Client: What is the target, and where does the binder sit on it?

Consultant: It is 6,7-dimethyl-8-ribityllumazine synthase from Gammaproteobacteria, an enzyme of riboflavin synthesis. The site is an exposed strand, flanked by helices and loops, that pairs with the third strand of an 83-residue minibinder. Every structure and outcome here is a computed prediction, with no assay behind it.

Client: The target sequence is: MRSRASAWKSSSSSMRGTSTVAAGASNPKILVVTADYYEDLGKLLEKGARERFLEAGVAEERILLRRVPGCWELPLEVRRLVRLHAPDAVAALGVLIRGETDHYDHIARECCAGLMRVGLEEDIHVALGVLTCRNRAQAEDRCGVRSPERNKGREAANAILRILPADSG

The starting binder is: DDDDDDEEAEEIRRLGEELAARAKERFGPDYEAVLPYGDDDDGRFYGMLIIWPSKEDFGDSVFLLLPLRTPERVRRTIALVER

The two are predicted to dock like this:
């Protein structure tokens, strides 16, 4: 018997037709979750993303900013916040530096895989700005210390903005 | 018994290839897309990962996950990219 299709009907049907796409495009709800193990670098990534969304016209009250202690905590907290706030997209930000972050390779792999799993299971676009750096100077460059345009938090926001509805049409 | 699942998965694959082609025109030559994952008995993930600007230094790339859960969702994403 084909009972599997019936068992898959939990909350997916609530997405149909209730979306206010036009209002969402002019005022999308954005979730930015930043791991701040390197607090100074995390602040730069978050600022880069936030500023880029503001430049695009996203209202400040529609940009939800949250922090976690480290990249290991990103997948679980992102899932929780997505279920709580139902954002239109997520930017997940963090920094890992080889030689300074204990268990660097393991954390990098599991963090990214977990975030991909959350995006697929919650049916939401996730931009990953989880930086895997060889040293601190490289991390600083990617956080825009020398050039704000190289800020990978800003680039994560750019990626989201390419796929959000642009306007009411 | 699996014909419907195979047809949907194949349609998602074809639409994913179209999305990748449209994204290439929209995002430029420095991106790469990973086509949808297959399924297994216990679970599956249908998604496309867009990587830019370059693969040579993955630490300098941004990754964007696009869920490819249904053909309808993929068609919507194609329409957004084509704008």
């Amino acid at each position: 018997m084909r009972s599997r299709a019936s068992a898959w009907k939990s909350s997916s049907s609530s997405m149909r037709g209730t979306s206010t796409v036009a209002a969402g495009a002019s005022n999308p709800k954005i979730l930015v979750v930043t791991a701040d193990y390197y607090e100074d670098l995390g602040k730069l990534l978050e600022k880069g993303a936030r500023e880029r969304f503001l430049e695009a016209g996203v209202a400040e009250e529609r940009i939800l900013l949250r922090r976690v202690p480290g990249c290991w905590e990103l997948p679980l907290e992102v899932r929780r916040l997505v279920r709580l706030h139902a954002p239109d997209a997520v930017a997940a930000l963090g920094v890992l530096i080889r030689g300074e972050t204990d268990h660097y390779d393991h954390i990098a792999r599991e963090c990214c895989a977990g975030l991909m799993r959350v995006g697929l299971e919650e049916d939401i676009h996730v931009a990953l700005g989880v930086l895997t750096c060889r040293n601190r100077a490289q991390a600083e460059d990617r956080c825009g210390v020398r050039s704000p345009e190289r800020n990978k938090g800003r680039e994560a926001a750019n990626a989201i903005l390419r796929i959000l509805p642009a306007d009411s049409g | 018994d699996d014909d419907d699942d195979d047809e949907e998965a194949e349609e998602i694959r074809r639409l994913g290839e179209e999305l990748a082609a449209r994204a290439k025109e929209r995002f430029g030559p420095d991106y790469e897309a990973v086509l949808p994952y297959g399924d297994d008995d216990d679970g599956r993930f249908y998604g496309m990962l867009i990587i830019w600007p370059s693969k040579e230094d993955f630490g300098d790339s941004v990754f964007l996950l696009l869920p490819l859960r249904t053909p309808e969702r993929v068609r919507r994403t194609i329409a957004l990219v084509e704008r």

What does L65V do in the first round?

Consultant: It is predicted to be tolerated, with no real change in rank, so the start remains the running best. In the binder's third strand, valine keeps leucine's backbone hydrogen bonding to target V126 and its packing against M116, G119 and L120. Binder F45 loses touch with target L120 and E121, apparently at little cost.

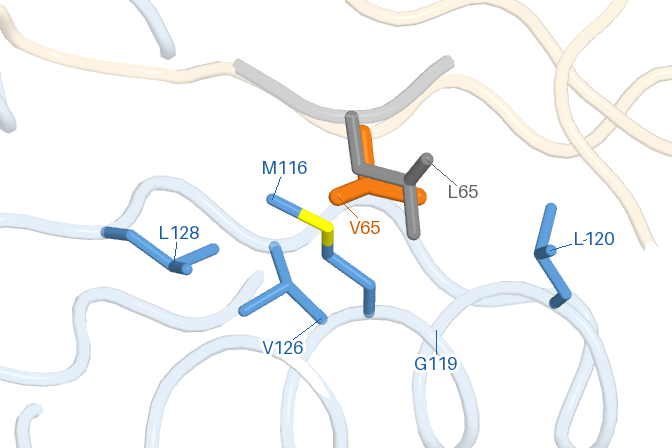
L65V beside target M116, G119, L120 and V126, with the old side chain gray, the new one orange and target residues blue. Each close-up shows one of several predicted models, with close polar atoms joined by dashes; the text follows the consensus of the predictions, so the two can differ.

Client: What about L80F?

Consultant: Predicted affinity increases sharply, and this becomes the running best. From the binder's second helix, leucine reaches only target P165, whereas phenylalanine lies against I163, L164 and P165. The larger ring probably covers this nonpolar patch more fully. Elsewhere, binder R26 gains a backbone hydrogen bond to target R162, while binder F27 and W52 meet target A159 and N158, respectively.

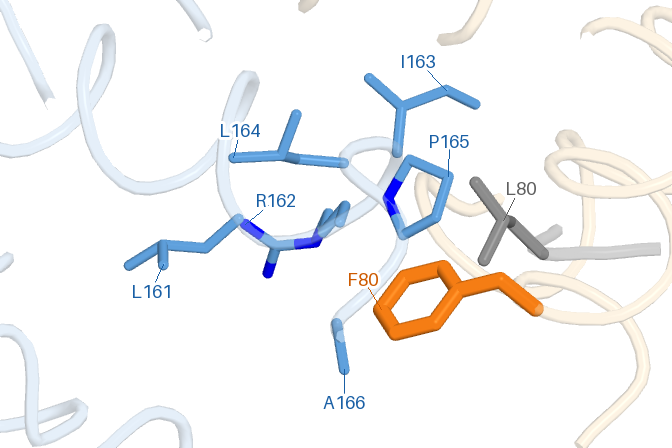
L80F with target I163, L164 and P165.

Client: And F63V on that design?

Consultant: It ranks far worse and is dropped. Either residue in this third-strand position pairs with target L128 through the backbone. However, the contacts just gained by binder R26, F27 and W52 disappear, although binder Y46 now meets target L120. Removing the ring may change how the binder settles.

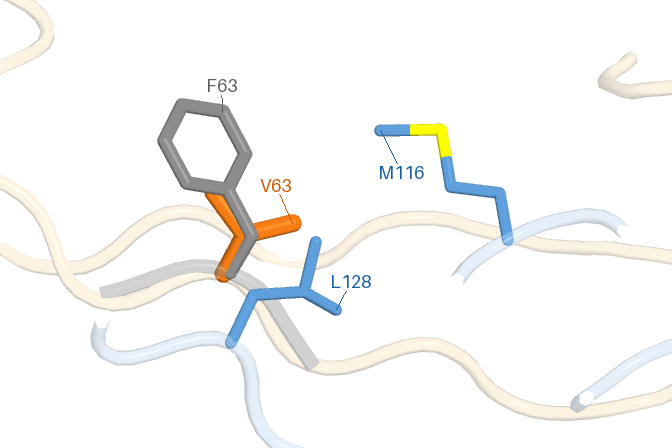
F63V with target M116 and L128.

Client: How does V62F fare?

Consultant: The calculation strongly disfavors it. Valine, in the loop before the binder's third strand, rests against target E155 and A156. With phenylalanine, the binder has no reliable placement, which suggests too little room for a ring beside that target helix.

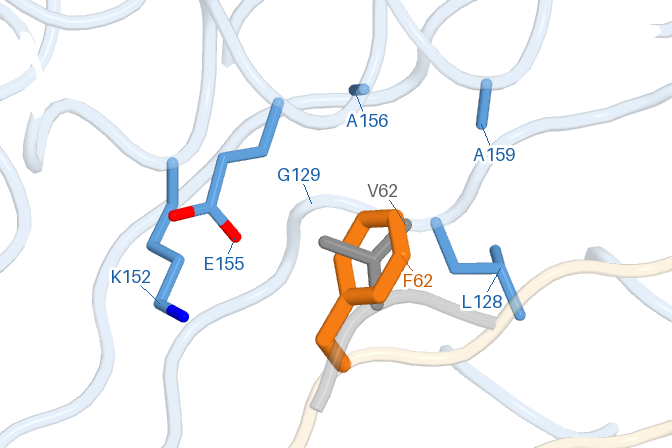
V62F with target K152, E155, A156 and A159.

Client: What happens with E82A?

Consultant: It is expected to hurt, so E82 stays. Neither side chain, at the end of the binder's second helix, keeps in contact with the target. Binder R26 even gains a hydrogen bond to the backbone of target R162, so the contacts leave the decline unexplained.

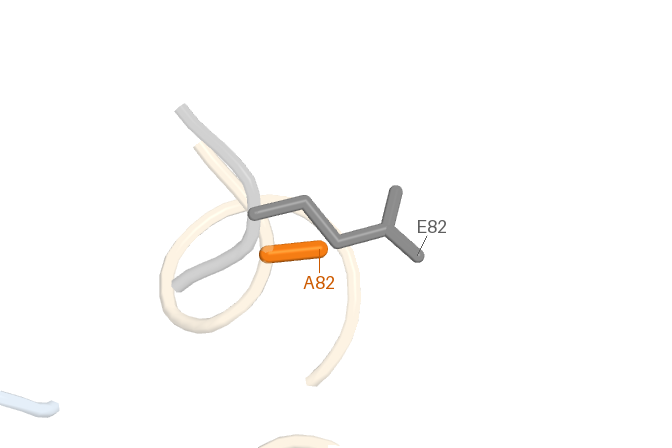
E82A, with no target residue close enough to draw.

Client: And Y37F?

Consultant: Predicted affinity decreases steeply. Tyrosine in the binder's first strand leans on target M116 and L120, and with phenylalanine the complex cannot be modelled with confidence. Only a hydroxyl is removed, but no hydrogen bond from it to the target accounts for the loss. The L80F design is still the running best.

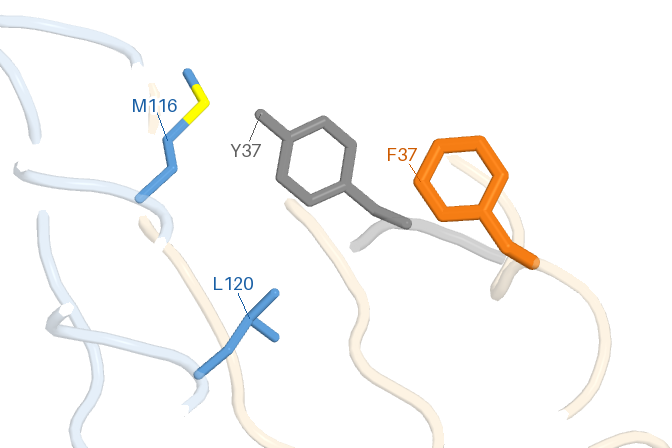
Y37F laid onto the earlier design's pose, with target M116 and L120.

Client: What if Y37F, F63V and F80Q come together?

Consultant: The combination ranks better and becomes the running best, with all three edits carried forward. The binder shifts. Its F37 gives up tyrosine's contacts with target M116 and L120, V63 adds packing to its backbone pairing with target L128, and Q80 retains only target L164 from the patch phenylalanine covered. Binder Y31 now packs against and hydrogen-bonds to target R162, and Y46 reaches target L120, while binder R26, L49 and W52 lose contacts.

Two of these edits are strongly disfavored alone, so their effects seem to depend on their surroundings. F80Q is never tested by itself, and no single edit can take the credit.

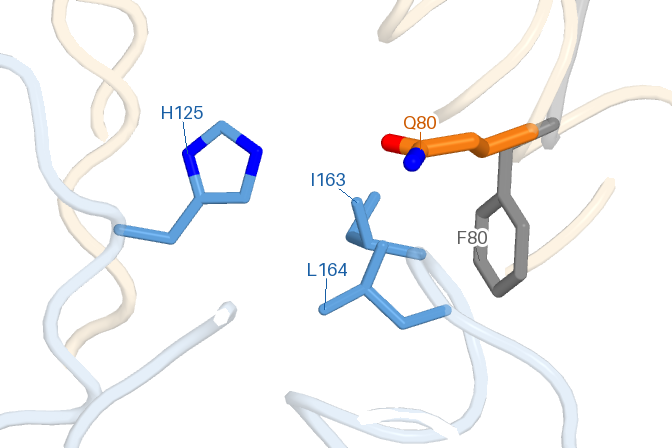
F80Q, with the old binder laid onto the new pose, near target H125, I163 and L164.

Client: Where does E18Y lead?

Consultant: It is predicted to be very damaging. Glutamate in the binder's first helix only grazes target M15, and tyrosine finds no lasting partner. The binder moves, losing F27 against target A159, M48 against target L120, and the backbone hydrogen bond from G59 to target T132. New contacts, including binder D57 with target Q138, apparently do not compensate.

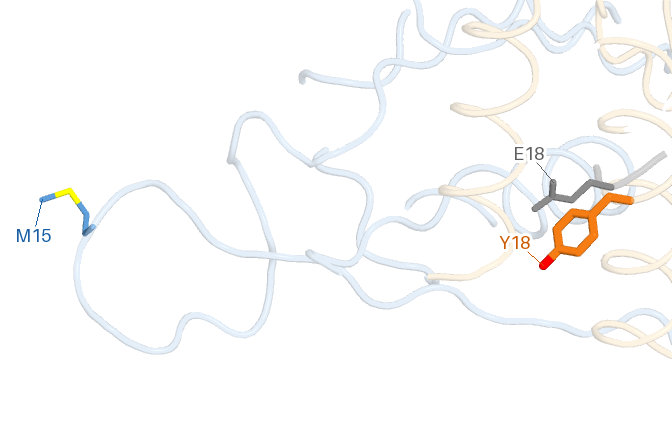
E18Y with target M15.

Client: And L35V?

Consultant: That ranks much worse. Neither residue in the binder's first strand holds on to the target, yet the pose changes. Binder T77 leaves target H125, and binder R83 loses its salt bridge to target D167. The shorter side chain may alter the binder's internal packing, though that is only an inference.

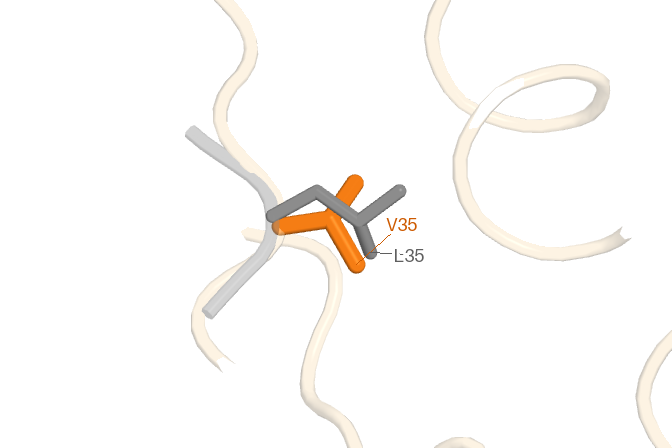
L35V, with no target residue within drawing range.

Client: How do R22P, R69H and R83E do together?

Consultant: The set is heavily disfavored by the calculation. Proline, which tends to disrupt helices, removes the first helix's contact with target M15. In a binder loop, H69 keeps arginine's packing on target L120 and D123 and adds a hydrogen bond to the L120 backbone. At the binder's tail, glutamate merely brushes target P165, losing arginine's hydrogen bond to that backbone and its salt bridge to D167. As the pose shifts, binder Y31 also leaves target R162. The blame cannot be assigned to one edit.

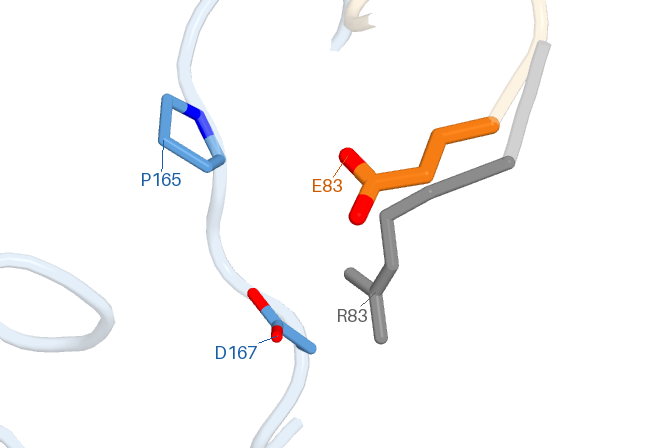
R83E, with the old binder laid onto the new pose, near target P165 and D167.

Client: What does L65M do?

Consultant: Predicted affinity falls a long way. Backbone pairing with target V126 survives, but the side chain trades target M116 and V126 for G119 and L120. The binder shifts, and its M48 comes off target L120. Since valine is tolerated here in the starting design, a compact, branched side chain may seat this strand better than long, flexible methionine.

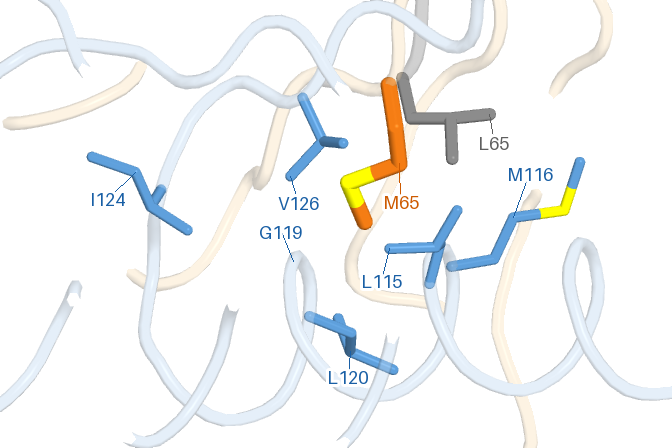
L65M with target M116, G119, L120 and V126.

Client: And R83D alone?

Consultant: It is expected to hurt badly. The binder's terminal arginine hydrogen-bonds to the backbone of target P165 and pairs with D167; aspartate does neither. The binder repositions, and its Y31 again loses target R162. An acid near D167 may be repelled, which would also fit the variant containing R83E.

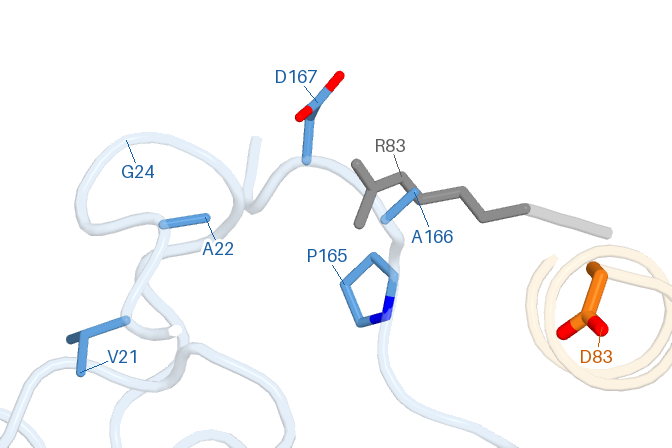
R83D with target P165, A166 and D167.

Client: What about V62G?

Consultant: It ranks far below the running best. Binder V62 sits against target K152, E155 and A156, and glycine loses that packing. The pose moves, breaking the backbone hydrogen bond between binder G59 and target T132. Taken with V62F, this suggests a space that needs filling, but only by a modest side chain.

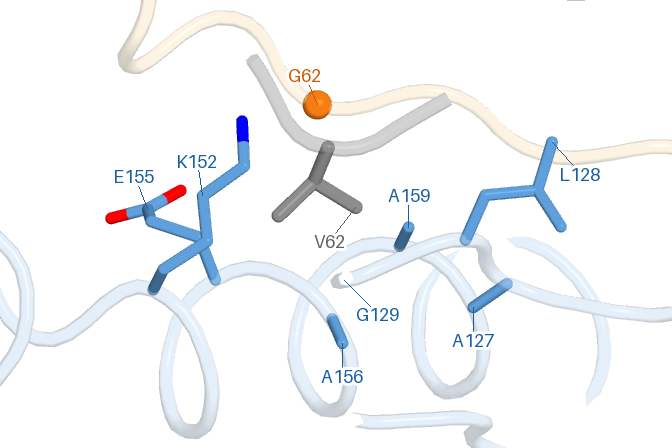
V62G with target K152, E155 and A156.

Client: How does P36Q turn out?

Consultant: It is predicted to be advantageous and is kept in the new running best. Neither residue in the binder's first strand makes lasting contact with the target, so the interface does not explain the gain. Glutamine restores a backbone NH and may suit a strand better than proline. The salt bridge from binder R83 to target D167 disappears, so that pairing seems dispensable.

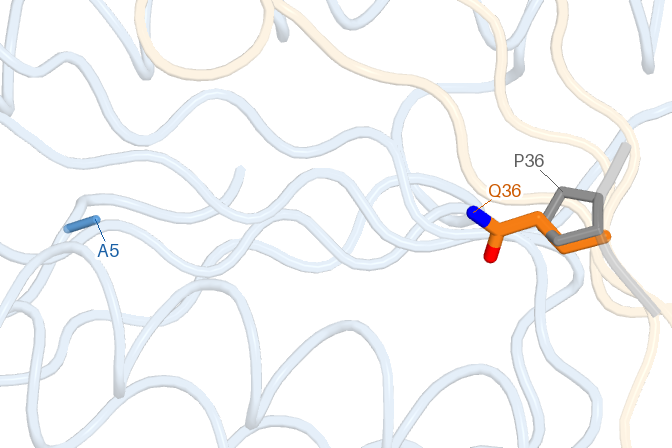
P36Q with target A5.

Client: And K24A, E25A and I50F together?

Consultant: They are predicted to be tolerated, ranking about level, and the running best stays as it is. Positions 24 and 25 in the binder's first helix have no stable target contact before or after. In its second strand, phenylalanine packs against target M116, which isoleucine hardly reaches, but the set shows no net benefit.

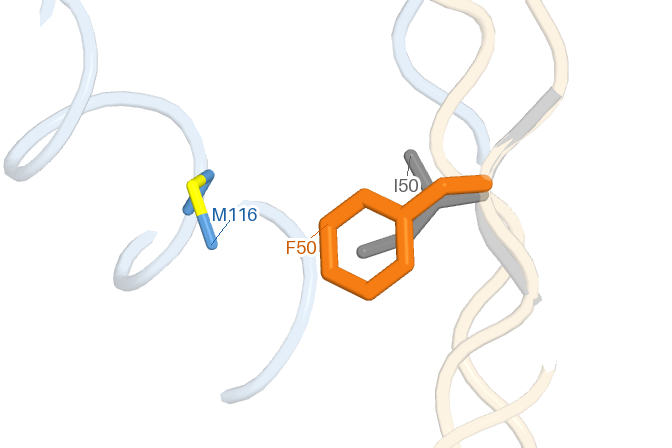
I50F with target M116.

Client: What does L66G do?

Consultant: The calculation disfavors it by a wide margin. Leucine in the binder's third strand lies against target H125 and I163, and with glycine no dependable pose emerges. Losing that packing while making the paired strand more flexible is a plausible cause.

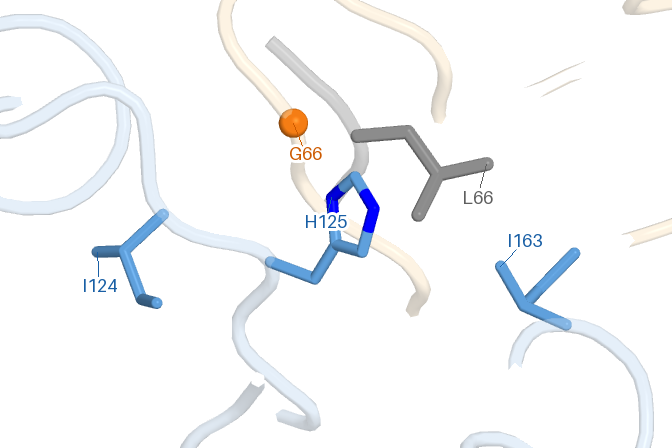
L66G laid onto the earlier design's pose, with target I124, H125 and I163.

Client: Which design is best overall?

Consultant: The one from the P36Q round, which differs from the start by P36Q, Y37F, F63V and L80Q. It ranks far better than the start, and its predicted interface is confident.

Its sequence is: DDDDDDEEAEEIRRLGEELAARAKERFGPDYEAVLQFGDDDDGRFYGMLIIWPSKEDFGDSVVLLLPLRTPERVRRTIAQVER

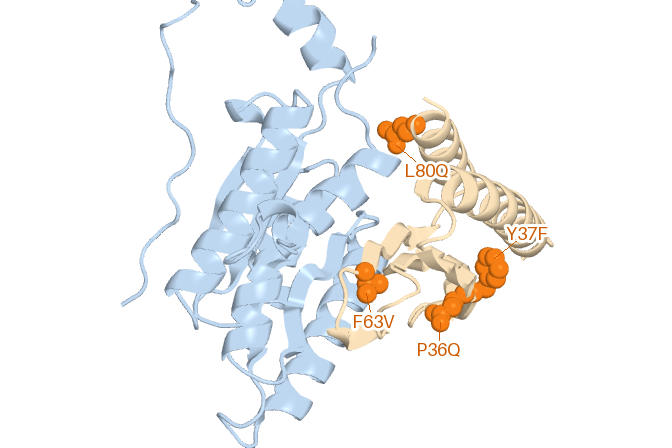
The whole final complex, with the target pale blue, the binder pale orange and side chains that differ from the start as orange spheres.

Client: So what does this target want from a binder?

Consultant: The predictions favor a strand paired with target V126 and L128 through the backbones of binder L65 and V63, with nonpolar side chains along it. That means a valine-sized residue at 62 against target K152, E155 and A156, a branched one at 65 near M116, and leucine at 66 against H125 and I163. Binder L64, never varied, covers target A127, A159 and I163.

Around that strand, the best model places binder F27 and Y31 at target R162, Y46 and M48 on L120, and R69 and R73 at D123, though these are not individually tested. Binder positions 37, 63 and 80 are best judged together: phenylalanine at 80 is favored in the starting pose, and glutamine in company with F37 and V63.

The predictions argue against glycine at 62 or 66, a ring at 62, methionine at 65, an acid at 83, and Y37F or F63V alone. Positions with little or no target contact also need care, since P36Q is favored while E18Y, L35V and E82A are all expected to hurt.